# Reading a nanobody's interface with a DUF1636 protein

A glutamine stands out from a helix of our target, a DUF1636 domain-containing protein from Cyanophyceae, and tyrosines of the starting nanobody lie against it. Every structure and binding effect described here is computed, and none has been measured.

Target: MSETTLMVCALCRFSAQERSRNGVAGGQYLIDQLRQALASRQLQDAVKIEPLRCMAGCHQPCNVSIAAPGKLTFIFSGVAPTTGAASVSEFCQQYAATTDGRVPYGDRSLAIRRATAFVLPPLPTP

Starting binder: EVQLVESGGGVVQPGGSLRLSCAASGFTISDSLLYWYRQAAGIERELIARILPNGSTGYVDSVKGRFTISRDNSENTMYLQMNSLRAEDTGLYYCAKYTYSRSSGTYGLIWGQGTLVTVSS

Numbering runs sequentially along each chain, without an antibody scheme. The glutamine is the target's Gln93, with Ala96 and Ala97 a turn along the helix, and the binder also reaches the target's Gln42 and Asp107. Each candidate is made from, and compared with, the best design so far, called the reference.

## The CDR1 and CDR2 binding loops

L33I changes a CDR1 leucine that rests on the target's Ala97. This swap is predicted to leave the binder holding the target far less tightly. No reliable pose emerges, so there are no new contacts to read. Isoleucine is the same size as leucine but branches nearer the backbone, which may spoil the fit.

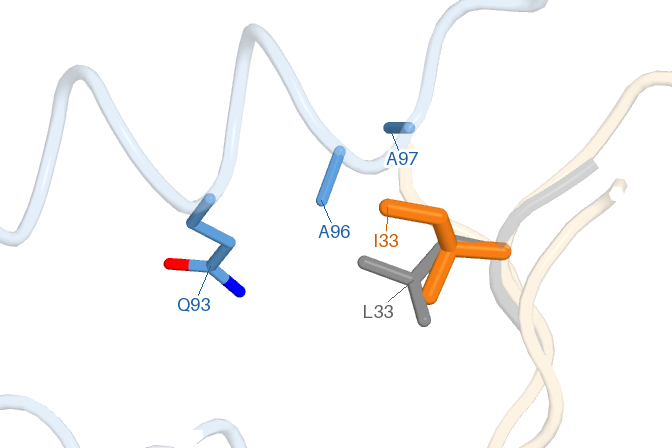
L33I is laid onto the reference pose near the target's Gln93, Ala96 and Ala97, with the old side chain gray, the new one orange and target residues blue. Each close-up shows one of several predicted models, with close polar atoms joined by dashes; the discussion ignores those that don't recur across predictions.

S56N replaces a CDR2 serine that only grazes the target's Ala46. The short version: better predicted binding, and a new reference. Asn56 settles against Ala46, suggesting that the longer side chain closes a small gap to this target loop.

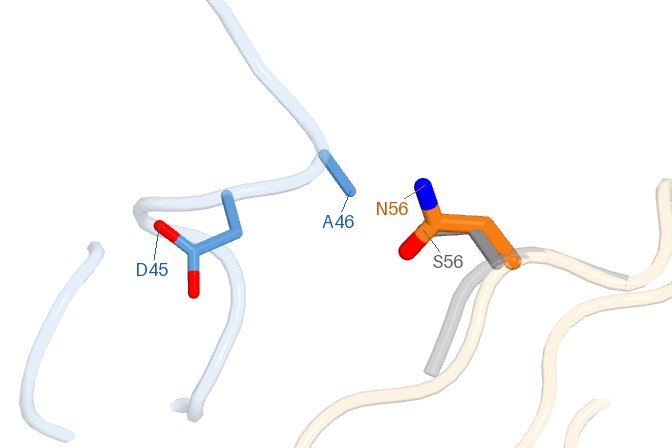
S56N is shown with the target's Asp45 and Ala46.

## The base of CDR3

L109P alters a CDR3 leucine that has no lasting contact with the target. This variant is expected to bind far better, and it becomes the reference. Pro109 makes no steady contact either, while the binder's Tyr107 loses its hydrogen bond and packing with the target's Asp107. The contacts do not explain the gain. Proline restricts the backbone, so it may favor a useful loop shape.

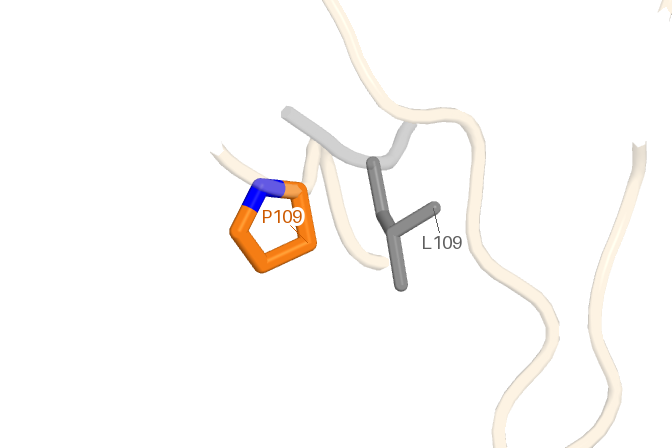
L109P is shown with no target residue near enough to draw.

Y98F removes the hydroxyl from a CDR3 tyrosine lying against the target's Gln93. According to the prediction, the binder becomes far worse at holding the target. Phe98 still meets Gln93, and the binder's Tyr100 even gains a hydrogen bond to the target's Arg41. The hydroxyl may have a role these contacts miss, perhaps within the binder.

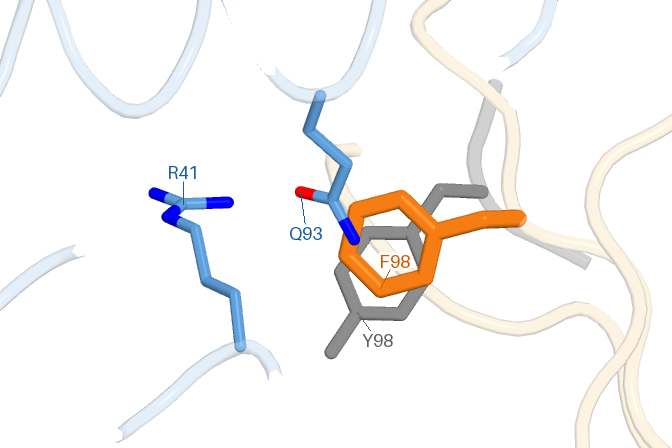
Y98F is shown with the target's Arg41 and Gln93.

Y98A trims the same tyrosine to a methyl group, removing the ring that meets Gln93. Computed binding is much weaker. Ala98 loses steady touch with the target, and the binder's Tyr100 now packs against Gln93 and hydrogen-bonds to it. Together, the two swaps suggest that position 98 needs the whole tyrosine, which stays in the reference.

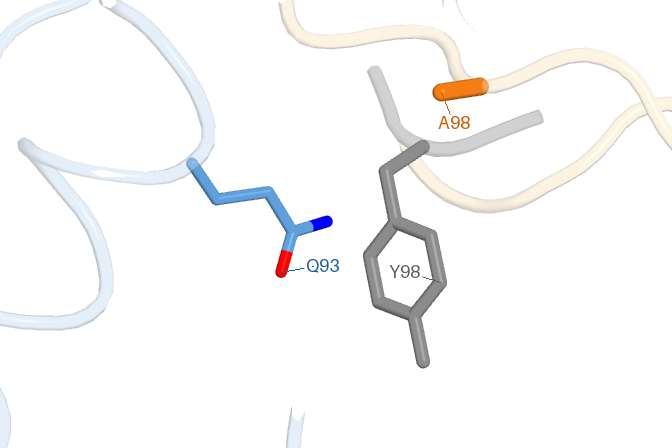
Y98A is shown with the target's Gln93.

## CDR2 and the surrounding tyrosines

N54G removes a CDR2 side chain that hydrogen-bonds to the target's Glu3 in the reference. In short, expect far worse binding. Gly54 has no stable partner, although the binder's Arg102 gains packing against the target's Arg108. The lost bond and glycine's extra flexibility could both contribute.

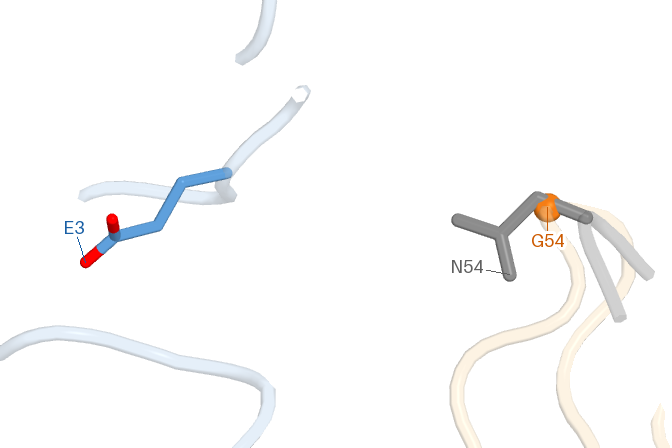
N54G is shown with the target's Glu3.

L52Y puts an aromatic ring in place of the CDR2 leucine resting on the target's Ala96. This variant is predicted to bind far worse. It cannot be placed on the target with confidence, so crowding by the larger, stiffer side chain is only a plausible guess.

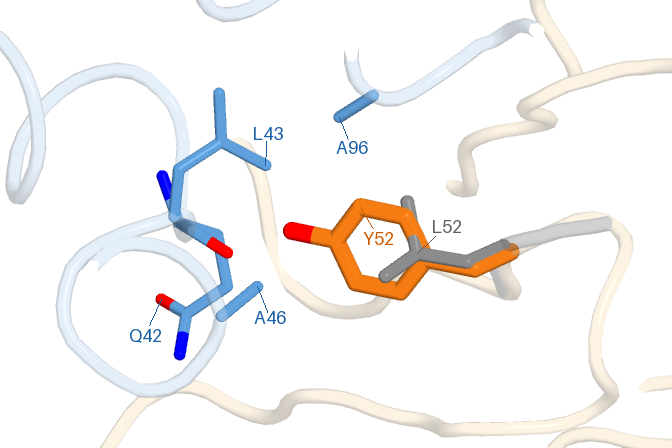
L52Y is laid onto the reference pose near the target's Gln42, Leu43, Ala46 and Ala96.

Y100K exchanges a CDR3 tyrosine, spread across the target's Gly106, Asp107 and Arg108, for a positively charged lysine. The prediction makes this binder worse at holding the target. Lys100 gives up that patch and forms a salt bridge with the target's Glu90. Meanwhile, the binder's Leu52 and Arg102 gain packing against the target's Leu43 and Arg108, respectively. Water competes for charged groups, so a salt bridge may not repay the loss of a broad ring contact.

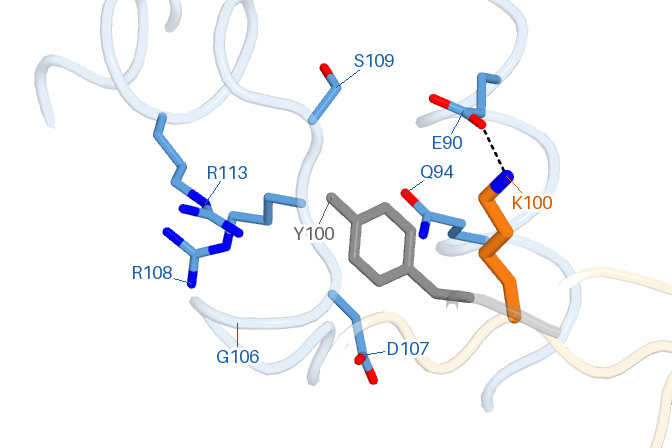
Y100K is shown with target residues including Glu90, Gly106, Asp107 and Arg108.

Y35Q changes a CDR1 tyrosine that hydrogen-bonds to the target's Gln93 and Arg41 backbone, while also leaning on Gln93. The swap is expected to leave a much looser grip. Gln35 keeps no steady contact. Glutamine can form hydrogen bonds too, but it seems to lack the reach and rigidity to link these two parts of the target. The reference still carries only S56N+L109P.

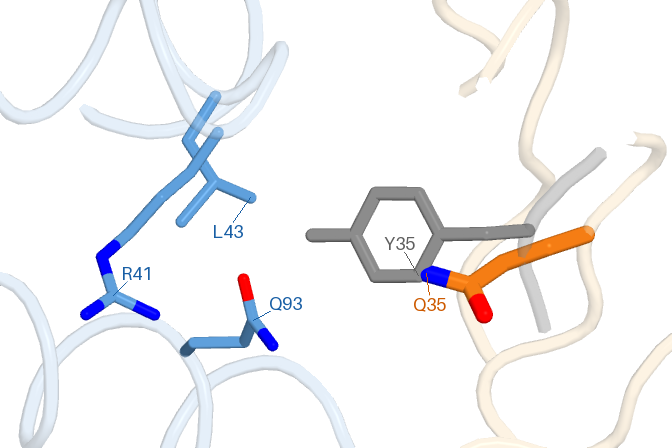
Y35Q is shown with the target's Arg41, Leu43 and Gln93.

## Around the target's Ala97 and Asp107

I29V+P53W changes a CDR1 isoleucine with no lasting target contact and a CDR2 proline that sits on the target's Ala97. The short version: better predicted binding, so both swaps enter the reference. Val29 stays out of steady contact. Trp53 covers the target's Ala97, Thr98 and Thr99, where the helix gives way to a loop, and hydrogen-bonds to the backbone of Ala96 and Thr98. That wider footprint is a plausible cause, but this candidate cannot separate the two swaps.

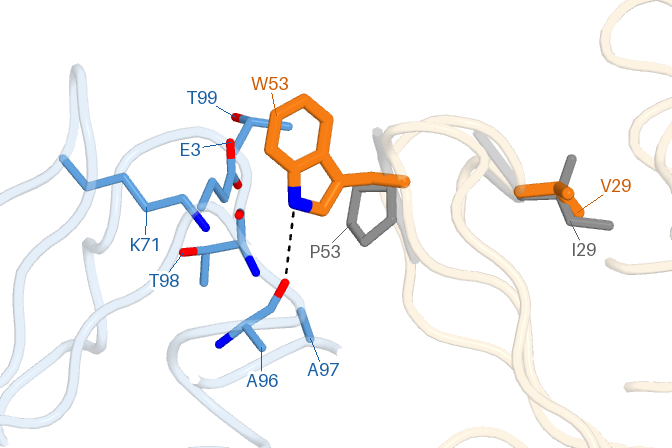
I29V+P53W is shown with target residues including Ala96, Ala97, Thr98 and Thr99.

Y100F takes the hydroxyl off the CDR3 tyrosine that now lies on the target's Asp107 and Arg108. The variant is expected to bind about equally well, and the reference keeps tyrosine. Phe100 preserves both contacts and adds the target's Ser109. Read alongside Y100K, this suggests that the ring is what counts here, whereas position 98 also appears to need its hydroxyl.

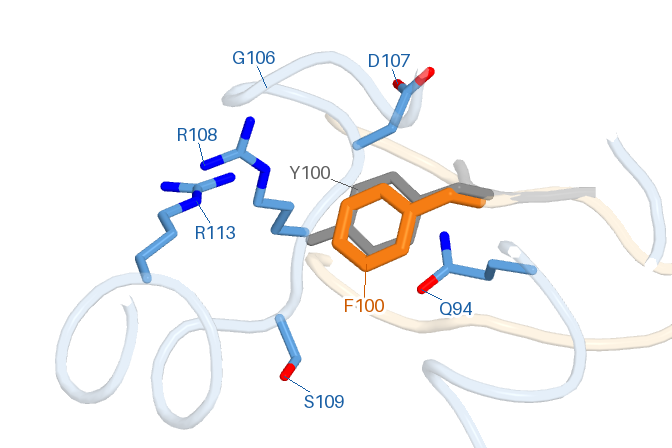
Y100F is shown with target residues including Asp107, Arg108 and Ser109.

W53H puts a smaller ring in place of the tryptophan spanning the target's Ala96 through Thr99. According to the prediction, the binder's hold gets worse. His53 keeps only the Thr98 backbone bond and the packing against Thr99. The binder's Leu33 and Tyr35 also stop packing against the target's Gln93, as does its Tyr100 against the target's Arg108. This single swap supports a role for tryptophan itself, perhaps in seating the wider interface.

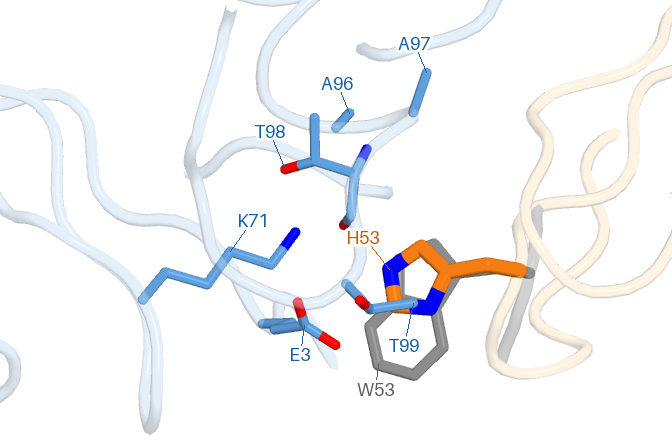
W53H is shown with target residues including Ala96, Ala97, Thr98 and Thr99.

S32L enlarges a CDR1 serine that just brushes the target's Ala97. As modelled, it leaves the binder attached less tightly. Leu32 still only brushes Ala97, so the contacts offer no clear explanation. The swap may add greasy surface without burying it.

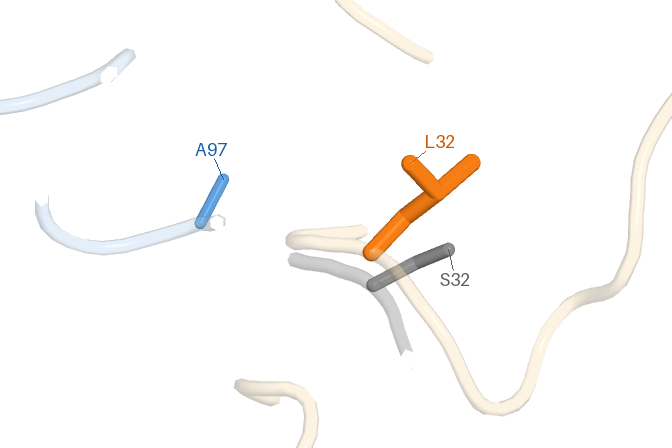
S32L is shown with the target's Ala97.

W53N+R102Y replaces both the tryptophan over the target's Ala96 through Thr99 and a CDR3 arginine that rests on the target's Gly106 and forms a salt bridge with Asp107. In brief, predicted binding is far worse. Asn53 hydrogen-bonds to the backbone of Ala97 and Thr98 but supplies none of the old packing. Tyr102 hydrogen-bonds to Asp107 without pairing its charge. Either loss could matter, and their shares are unknown.

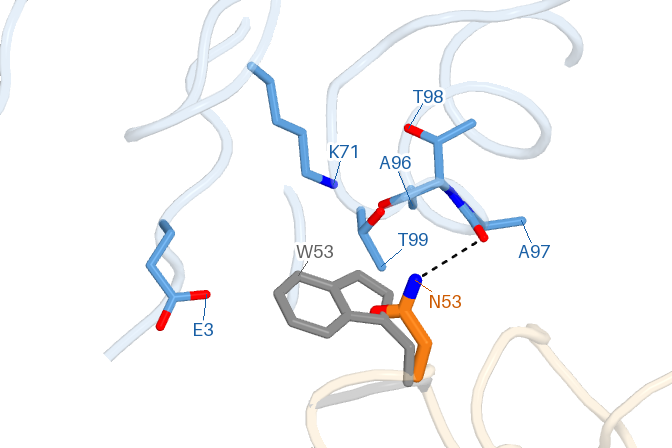
W53N is shown with target residues including Ala96, Ala97, Thr98 and Thr99.

W53P+T57I returns that same tryptophan to proline and changes a CDR2 threonine with no steady target contact. This variant is predicted to bind worse. Pro53 touches only the target's Ala97, and Ile57 finds no lasting partner. The smaller footprint fits the other results at position 53, though T57I may also contribute.

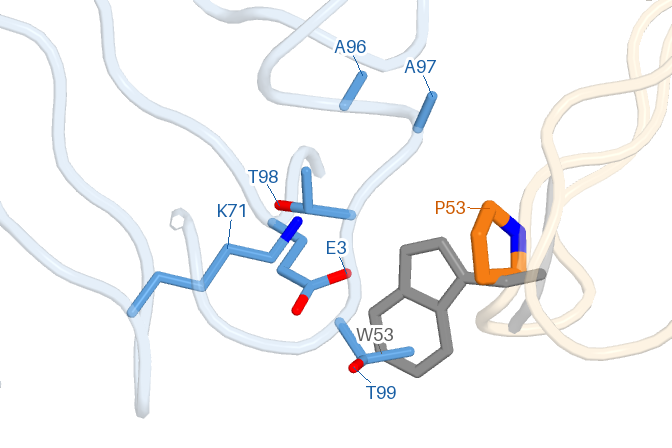
W53P is shown with target residues including Ala96, Ala97, Thr98 and Thr99.

## CDR3 along the helix

Y107K replaces a CDR3 tyrosine that now lies along the target's Glu90, Gln93 and Gln94. The prediction is a binder far worse at holding the target, and the reference stands. No trustworthy pose emerges. Lysine could in principle pair with Glu90, but a flexible chain may be a poor substitute for a flat ring against this helix.

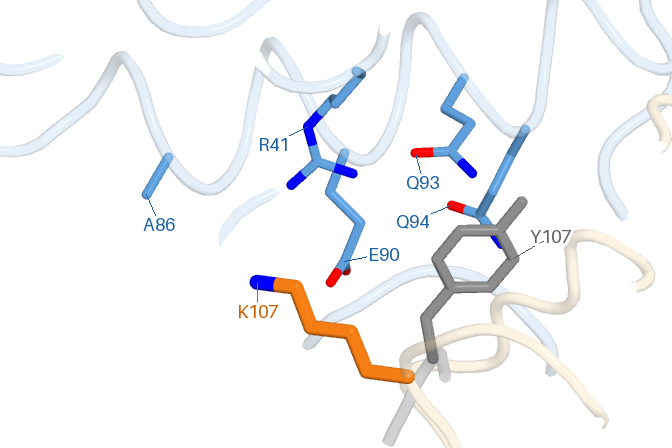
Y107K is laid onto the reference pose near target residues including Glu90, Gln93 and Gln94.

## The whole interface

The best design overall carries I29V+P53W+S56N+L109P and is predicted to bind far better than the start, with a confidently modelled interface.

Final binder: EVQLVESGGGVVQPGGSLRLSCAASGFTVSDSLLYWYRQAAGIERELIARILWNGNTGYVDSVKGRFTISRDNSENTMYLQMNSLRAEDTGLYYCAKYTYSRSSGTYGPIWGQGTLVTVSS

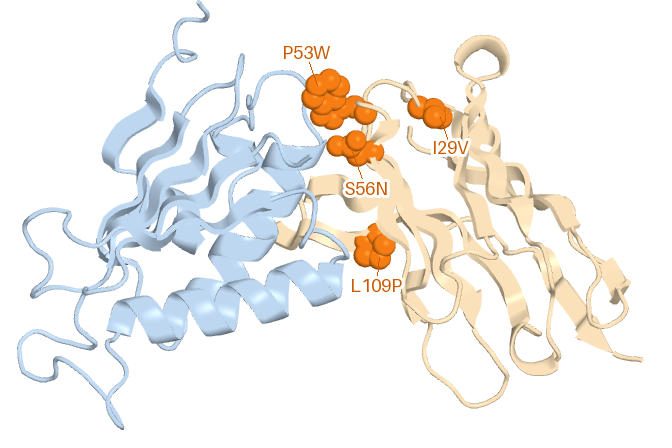
The final complex shows the target in pale blue and the binder in pale orange, with side chains that differ from the start as orange spheres.

The predictions favor a binder that surrounds the target's Gln93 with Tyr35, Tyr98 and Tyr107, and lays Leu33 and Leu52 against the neighboring alanines. At the helix end, they favor a large ring that also hydrogen-bonds to backbone, as the binder's Trp53 does. Near the target's Asp107, either tyrosine or phenylalanine serves at binder position 100, and Arg102 supplies a complementary charge, though it is never changed alone. Asparagines at binder positions 54 and 56 suit the nearby target loops, and Pro109 seems to help indirectly.

The predictions argue against trading these rings for smaller or charged side chains, removing the binder's Tyr98 hydroxyl or Asn54 side chain, altering the branching at position 33, or adding bulk at 32 or 52. On this target, they generally favor keeping broad, well-fitted packing over exchanging it for a new polar contact.